# Mutating a minibinder against a GreA/GreB elongation factor

The target, a GreA/GreB family elongation factor from Pseudomonadota: MIYLTENGFKRLQSLLQKKQEEYDQVRAARQAAFELSGDGWHDNPEFNRQQQMEASLNHTIKELTDRLAQARLVVITEGARPVGEVAIGSWVSISRWNVRGNERIDEQWEIVGFDETDADCRQIAYNAPLAKAIMGLKTGDLSEELSLGNQTWEIEITALSKNKPSIHSN

The starting design, a 74-residue minibinder: QSELEIILIFIKLSRKTIRSLIEGGFDDKEKIRMLYENFLELVEQYKENADEDNEELDEIEEIVEELKEVVDSQ

The predicted pose of the binder on its target:
Amino acid sequence: MIYLTENGFKRLQSLLQKKQEEYDQVRAARQAAFELSGDGWHDNPEFNRQQQMEASLNHTIKELTDRLAQARLVVITEGARPVGEVAIGSWVSISRWNVRGNERIDEQWEIVGFDETDADCRQIAYNAPLAKAIMGLKTGDLSEELSLGNQTWEIEITALSKNKPSIHSN
Amino acid sequence: QSELEIILIFIKLSRKTIRSLIEGGFDDKEKIRMLYENFLELVEQYKENADEDNEELDEIEEIVEELKEVVDSQ
């Protein structure tokens, strides 16, 4: 079972719809190629190519349908973001430092759905390594050690916010 | 209500997806039933957040009955 936000669900459903439309087009092209061949006994490269494309699309549709069947929608609403513990939809502030040095990094992340990481938007998927290390932690908690890159980190949860900061540096 | 509007959109999208798969000949009945159960969870979320006199509830119940018939008949 996987969790998707609104954007993740829309992308998955849109991709499935697109593949279904492609599948229908390929089936129509295969039939047209068959009718144009004239005898159907000889090698028909266009028919064979369309048949291979059809099989590939059918496999993809089955995979997307399986993913959609295991997916659950998580609605993220401003003012209602989880603050009791780090969860999907949390806007989390962290402080992390390497355990061997004195490097310290303060970060803010929105915890989003399965494989939905978008670092440019400060979004991290709940199944990403950093997010996994902090899921379920409360403000003031420390994570277990996390190996990320060539370093080992500890992470403190410094805040959980009901609202995404929207008015800084404007 | 932003949350209710989002849930309603996905109720309608789930209807479209389930019908498109069945009409397109998708034959895995277990997966179709799982999608229907997920759809029912969306409906339950809507009802948990909606006032009892919400105007969309009648339409939602029509969709529930429509999909039940389609899913049960495959």

The site spanned two target helices, one bearing Glu6, Phe9 and Gln20, the other Lys62, Thr65, Asp66 and Ala69, plus the neighbouring Leu73 and Val75. The binder met it with its first two helices and the loop between them.

All structures and effects on binding here were computed, and none was measured. Each variant was made from the best design so far, called the template, and compared with it.

## Ile6 to Ala

Ile6, in the binder's first helix, rested against the target's Glu6 and Val75. The Ala6 form was predicted to grip the target less tightly. Its placement was uncertain, but a lone methyl group probably covered too little of Val75.

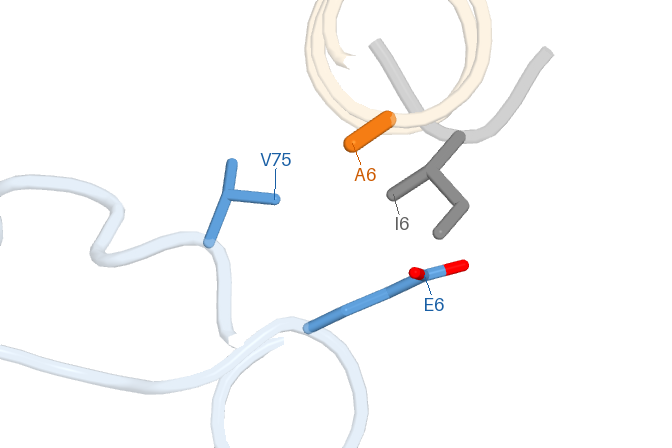
Ile6 to Ala beside target Glu6 and Val75, with the old side chain gray, the new one orange and target residues blue. The close-ups each come from a single predicted structure, whose polar contacts are dashed; some don't hold up in repeat predictions, and the text doesn't count them.

## Ile6 to Phe

The next variant put an aromatic ring in the same spot by the target's Glu6 and Val75. After Ile6 to Phe, the binder likely bound far more loosely. Again, no reliable pose emerged. Together, the two results suggested a space suited to a medium-sized hydrophobic side chain, so Ile6 stayed.

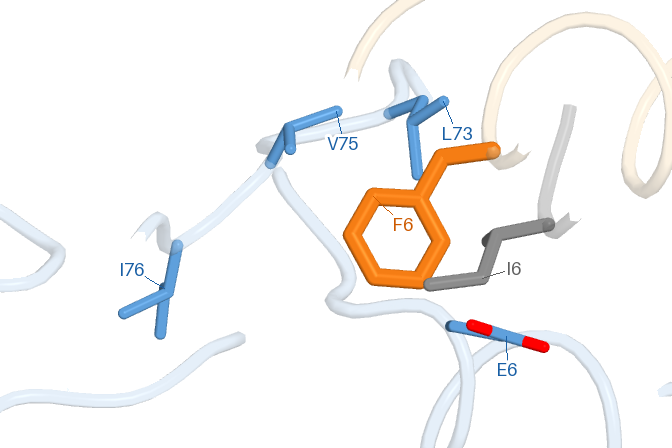
Ile6 to Phe near target Glu6, Leu73, Val75 and Ile76.

## Glu3 to Gly

Near the start of the first helix, the binder's Glu3 leaned on the target's Val75. With glycine there, the modelled binder held on about as tightly as the template. Gly3 only grazed target Val75 and Thr77, so the glutamate's packing apparently mattered little. The template kept Glu3.

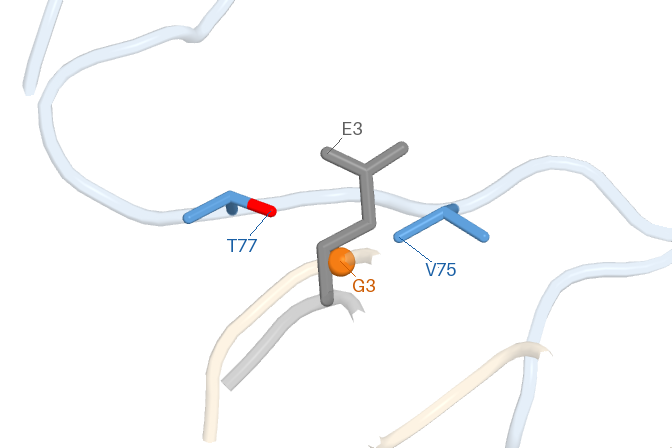
Glu3 to Gly beside target Val75 and Thr77.

## Phe26 to Tyr

Phe26, in the binder's loop, lay against the target's Lys62 and Thr65. The Tyr26 variant was predicted to bind more strongly, and it became the template.

The ring kept both partners. Nearby, binder Asp27 gained a salt bridge to target Lys62, and binder Lys31 packed against target Ala69. The added hydroxyl may have suited these polar surroundings, though it showed no hydrogen bond to the target.

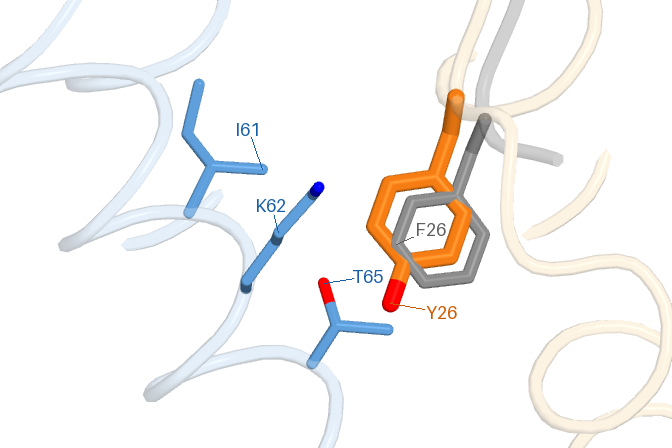
Phe26 to Tyr beside target Ile61, Lys62 and Thr65.

## Leu21 to Asp

Leu21, late in the binder's first helix, made a hydrophobic contact with the target's Leu16. Swapping it for aspartate produced much weaker predicted binding, with no dependable pose. Pressing a carboxylate against a leucine would strip away water without supplying a polar partner, a plausible cause.

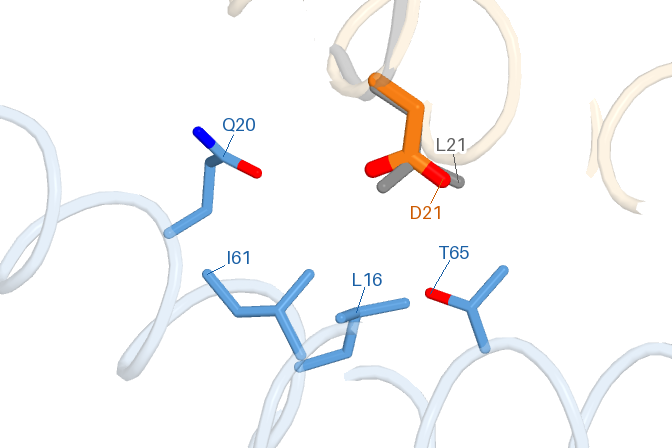
Leu21 to Asp, laid onto the template's pose, near target Leu16, Gln20, Ile61 and Thr65.

## Ser14 to Ala

Midway along the first helix, the binder's Ser14 just brushed the target's Gln13. The Ala14 form was expected to grip less tightly. Alanine brushed the same residue, and binder Leu21 picked up a contact with target Gln20. Neither observation explained the decline.

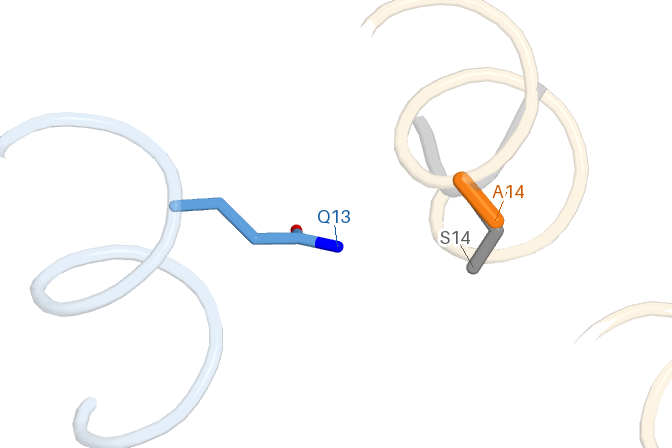
Ser14 to Ala beside target Gln13.

## Leu21 to Met

This variant replaced the binder leucine facing the target's Leu16 with a longer, unbranched side chain. After Leu21 to Met, the binder likely bound far more loosely.

Met21 still touched Leu16, and both it and binder Leu35 reached target Thr65. However, the binder lost Asp27's salt bridge to target Lys62, along with Lys31's packing and Asn38's hydrogen bond at target Ala69. Methionine's shape may have shifted how the loop and second helix sat.

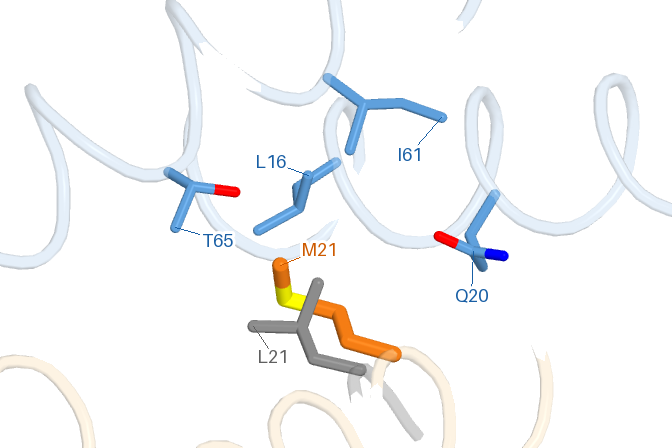
Leu21 to Met among target Leu16, Gln20, Ile61 and Thr65.

## Lys31 to Leu

Lys31, in the binder's second helix, lay across the target's Thr65, Asp66 and Ala69 and formed a salt bridge with Asp66. With leucine there, the modelled binder held on much more loosely than the template, and its position was uncertain. Lysine offers both a greasy stem and a charged tip, and leucine presumably left Asp66 without its partner.

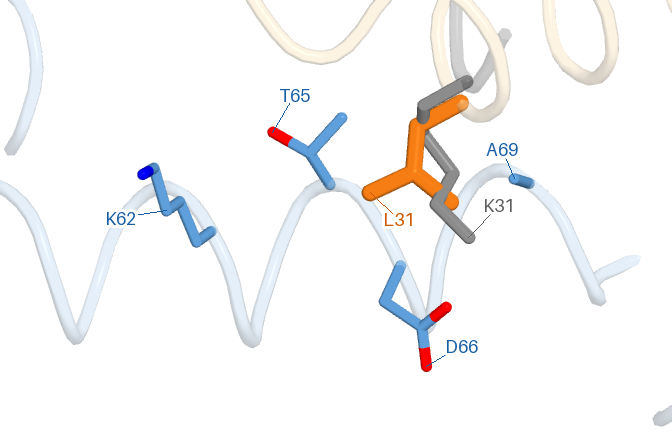
Lys31 to Leu, laid onto the template's pose, near target Lys62, Thr65, Asp66 and Ala69.

## Gly24 to Trp

Gly24, at the end of the binder's first helix, made only glancing contact with the target's Gln20, Tyr23 and Arg27. In the predictions, the Trp24 variant bound far more strongly, and it became the template.

Tryptophan packed against target Gln20, Tyr23 and Ile61, with hydrogen bonds to the Gln20 backbone and to Asp24. Its broad ring and polar NH probably suited a mixed surface that glycine had left bare. Elsewhere, binder Leu13 gained contacts with target Phe9 and Lys10, and binder Lys16 with target Gln13. Binder Phe10 let go of Lys10, and the Asp27 salt bridge disappeared.

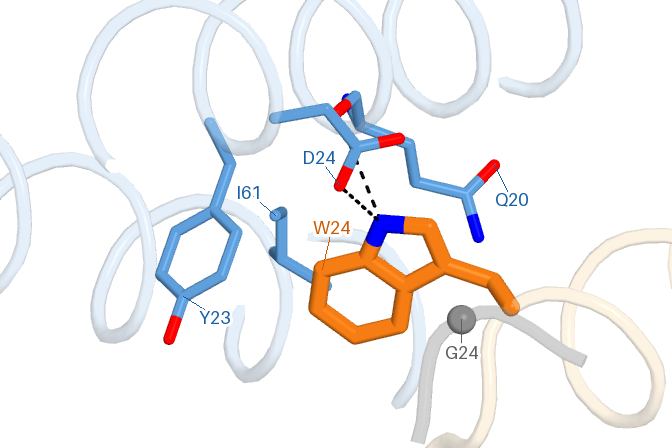
Gly24 to Trp among target Gln20, Tyr23, Asp24 and Ile61.

## Ser14 to Arg

In this template, the binder's Ser14 sat just within reach of the target's Phe9. Arginine there produced much weaker predicted binding.

Arg14 packed against Phe9 and hydrogen-bonded to the backbone of target Leu68 and Ala71, but it also came close to the target's positively charged Arg72. Binder Ile6 and Phe10 both lost touch with target Glu6. Repulsion and crowding may have outweighed the new bonds, which included a restored Asp27 salt bridge.

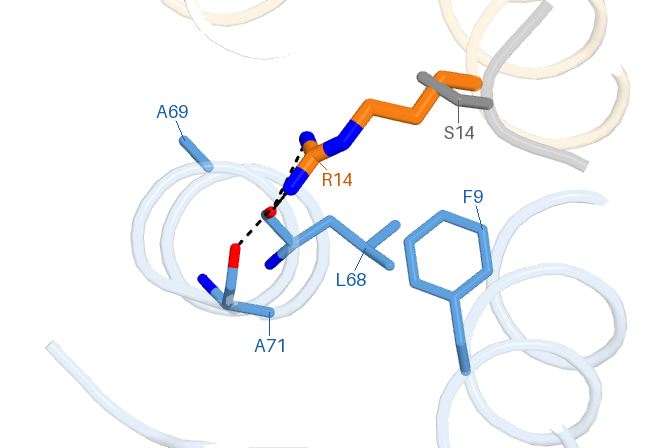
Ser14 to Arg near target Phe9, Leu68, Ala69 and Ala71.

## Leu21 to Tyr

Here the binder's Leu21, still against the target's Leu16, gave way to an aromatic ring. The Tyr21 form was predicted to grip far less tightly and could not be placed with confidence. Given the aspartate and methionine results, this position seemed to need leucine's shape as well as its hydrophobicity.

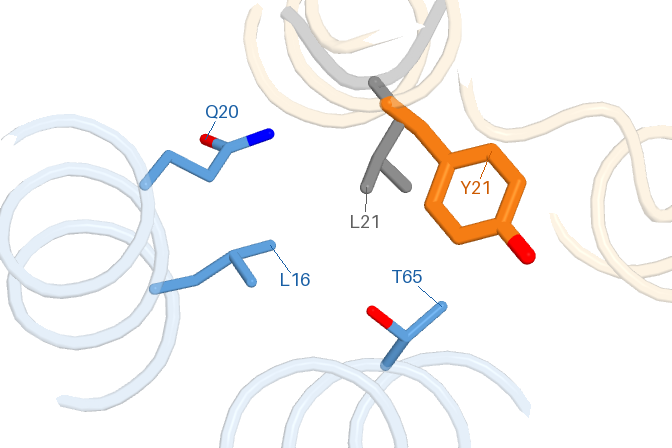
Leu21 to Tyr, laid onto the template's pose, near target Leu16, Gln20 and Thr65.

## Tyr26 to Trp

The binder's Tyr26 by now touched the target's Ile61, Lys62 and Thr65. After Tyr26 to Trp, the binder likely bound much more loosely. Trp26 retained only Lys62, and binder Lys31 also lost contact with Thr65. The double ring was probably too bulky to settle where phenylalanine and tyrosine had fitted.

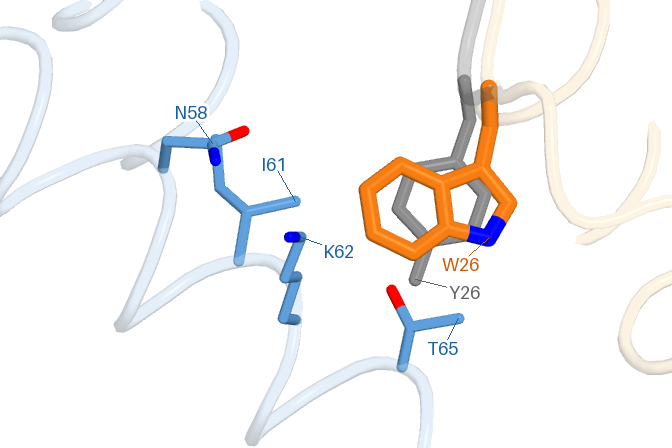
Tyr26 to Trp near target Asn58, Ile61, Lys62 and Thr65.

## Gln1 to Asn

Gln1, at the binder's tip, scarcely reached the target's Glu6 and Thr77. With asparagine there, the modelled binder held on about as tightly as the template. Asn1 made no lasting contact, and there had apparently been little to lose. Gln1 was retained.

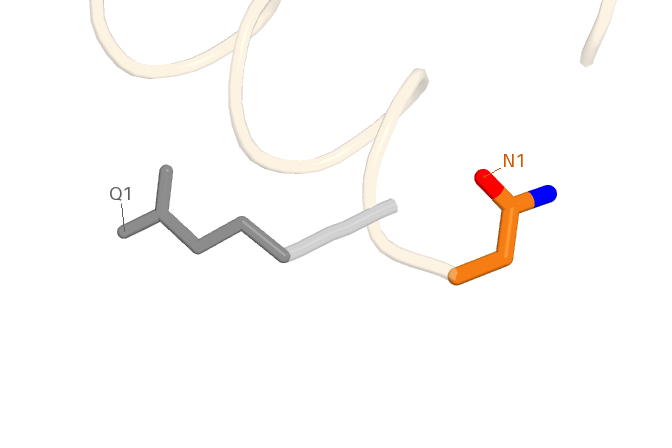
Gln1 to Asn, with the template laid onto the new pose and no target residue close enough to draw.

## Ser14 to Ile

The binder's Ser14, still only skimming the target's Phe9, was changed to a branched hydrophobic residue. The Ile14 variant was predicted to bind more strongly, and it became the template.

Ile14 packed against Phe9, probably supplying the reach that alanine lacked without arginine's length and charge. The gain came despite apparent costs. Binder Asn38 and Glu41 lost their bonds to target Arg72, binder Lys31 left target Thr65, and binder Asp28 approached the like-charged target Asp66.

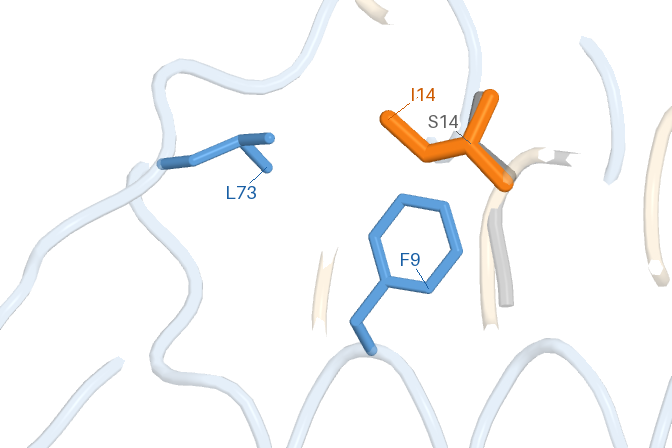
Ser14 to Ile beside target Phe9 and Leu73.

## Leu13 to Val

Leu13, in the binder's first helix, rested on the target's Phe9 and Lys10. Shortening it to valine produced much weaker predicted binding. Val13 kept both partners and added target Gln13, while binder Ile9 lost its contact with target Glu6. Valine's shorter reach and poorer fit in helices may both have contributed.

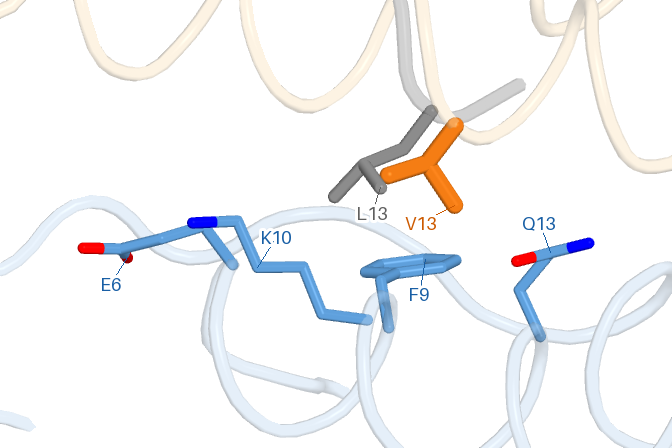
Leu13 to Val near target Glu6, Phe9, Lys10 and Gln13.

## Leu13 to Tyr

The same binder leucine, on the target's Phe9 and Lys10, was next enlarged to tyrosine. The Tyr13 form was expected to grip far less tightly. It touched the same two residues, so the contacts did not account for the drop, though a rigid ring may have fitted less snugly.

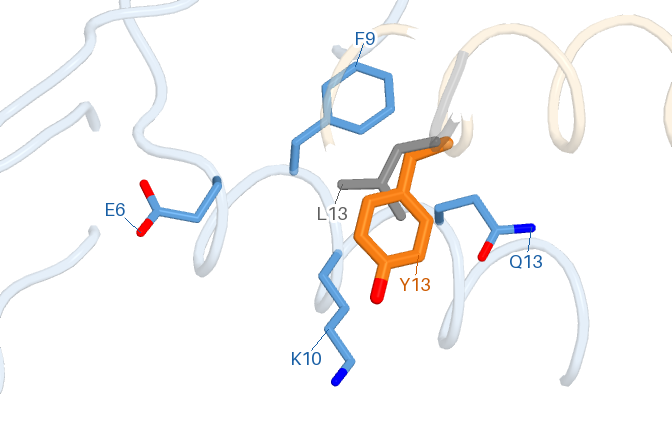
Leu13 to Tyr near target Glu6, Phe9, Lys10 and Gln13.

## The resulting design

The best design carried Ser14 to Ile, Gly24 to Trp and Phe26 to Tyr. It was predicted to bind far better than the starting design, with a confidently modelled interface.

Its sequence: QSELEIILIFIKLIRKTIRSLIEWGYDDKEKIRMLYENFLELVEQYKENADEDNEELDEIEEIVEELKEVVDSQ

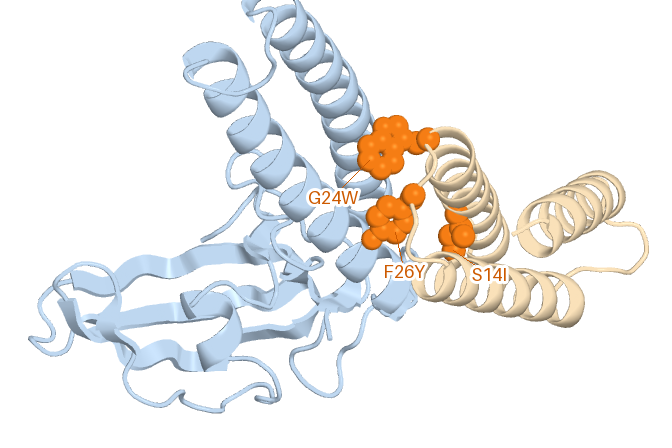
The final complex, with the target pale blue, the binder pale orange and the changed side chains as orange spheres.

## What this target wants

Along the binder's first helix, the predictions favored medium-sized aliphatic side chains: Ile6 on target Val75, Leu13 and Ile14 on target Phe9, and Leu21 on target Leu16. Binder Phe10 and Leu42 covered target Leu73, and Met34, Leu35 and Asn38 met target Ala69, though these binder positions went untested.

Aromatic rings were favored around the binder's loop, with Trp24 against target Gln20, Tyr23 and Ile61, and Tyr26 against target Ile61 and Thr65. Binder Lys31 supplied a positive partner for target Asp66, while the mutations at binder positions 1 and 3 made little difference.

The predictions argued against shrinking binder positions 6 or 13, putting rings at 6, 13 or 21, enlarging 26 to tryptophan, or making 31 hydrophobic. They also disfavored aspartate or methionine at 21, and alanine or arginine at 14. Added contacts appeared to help most where a small residue had left target surface uncovered and its replacement matched that surface in shape and charge.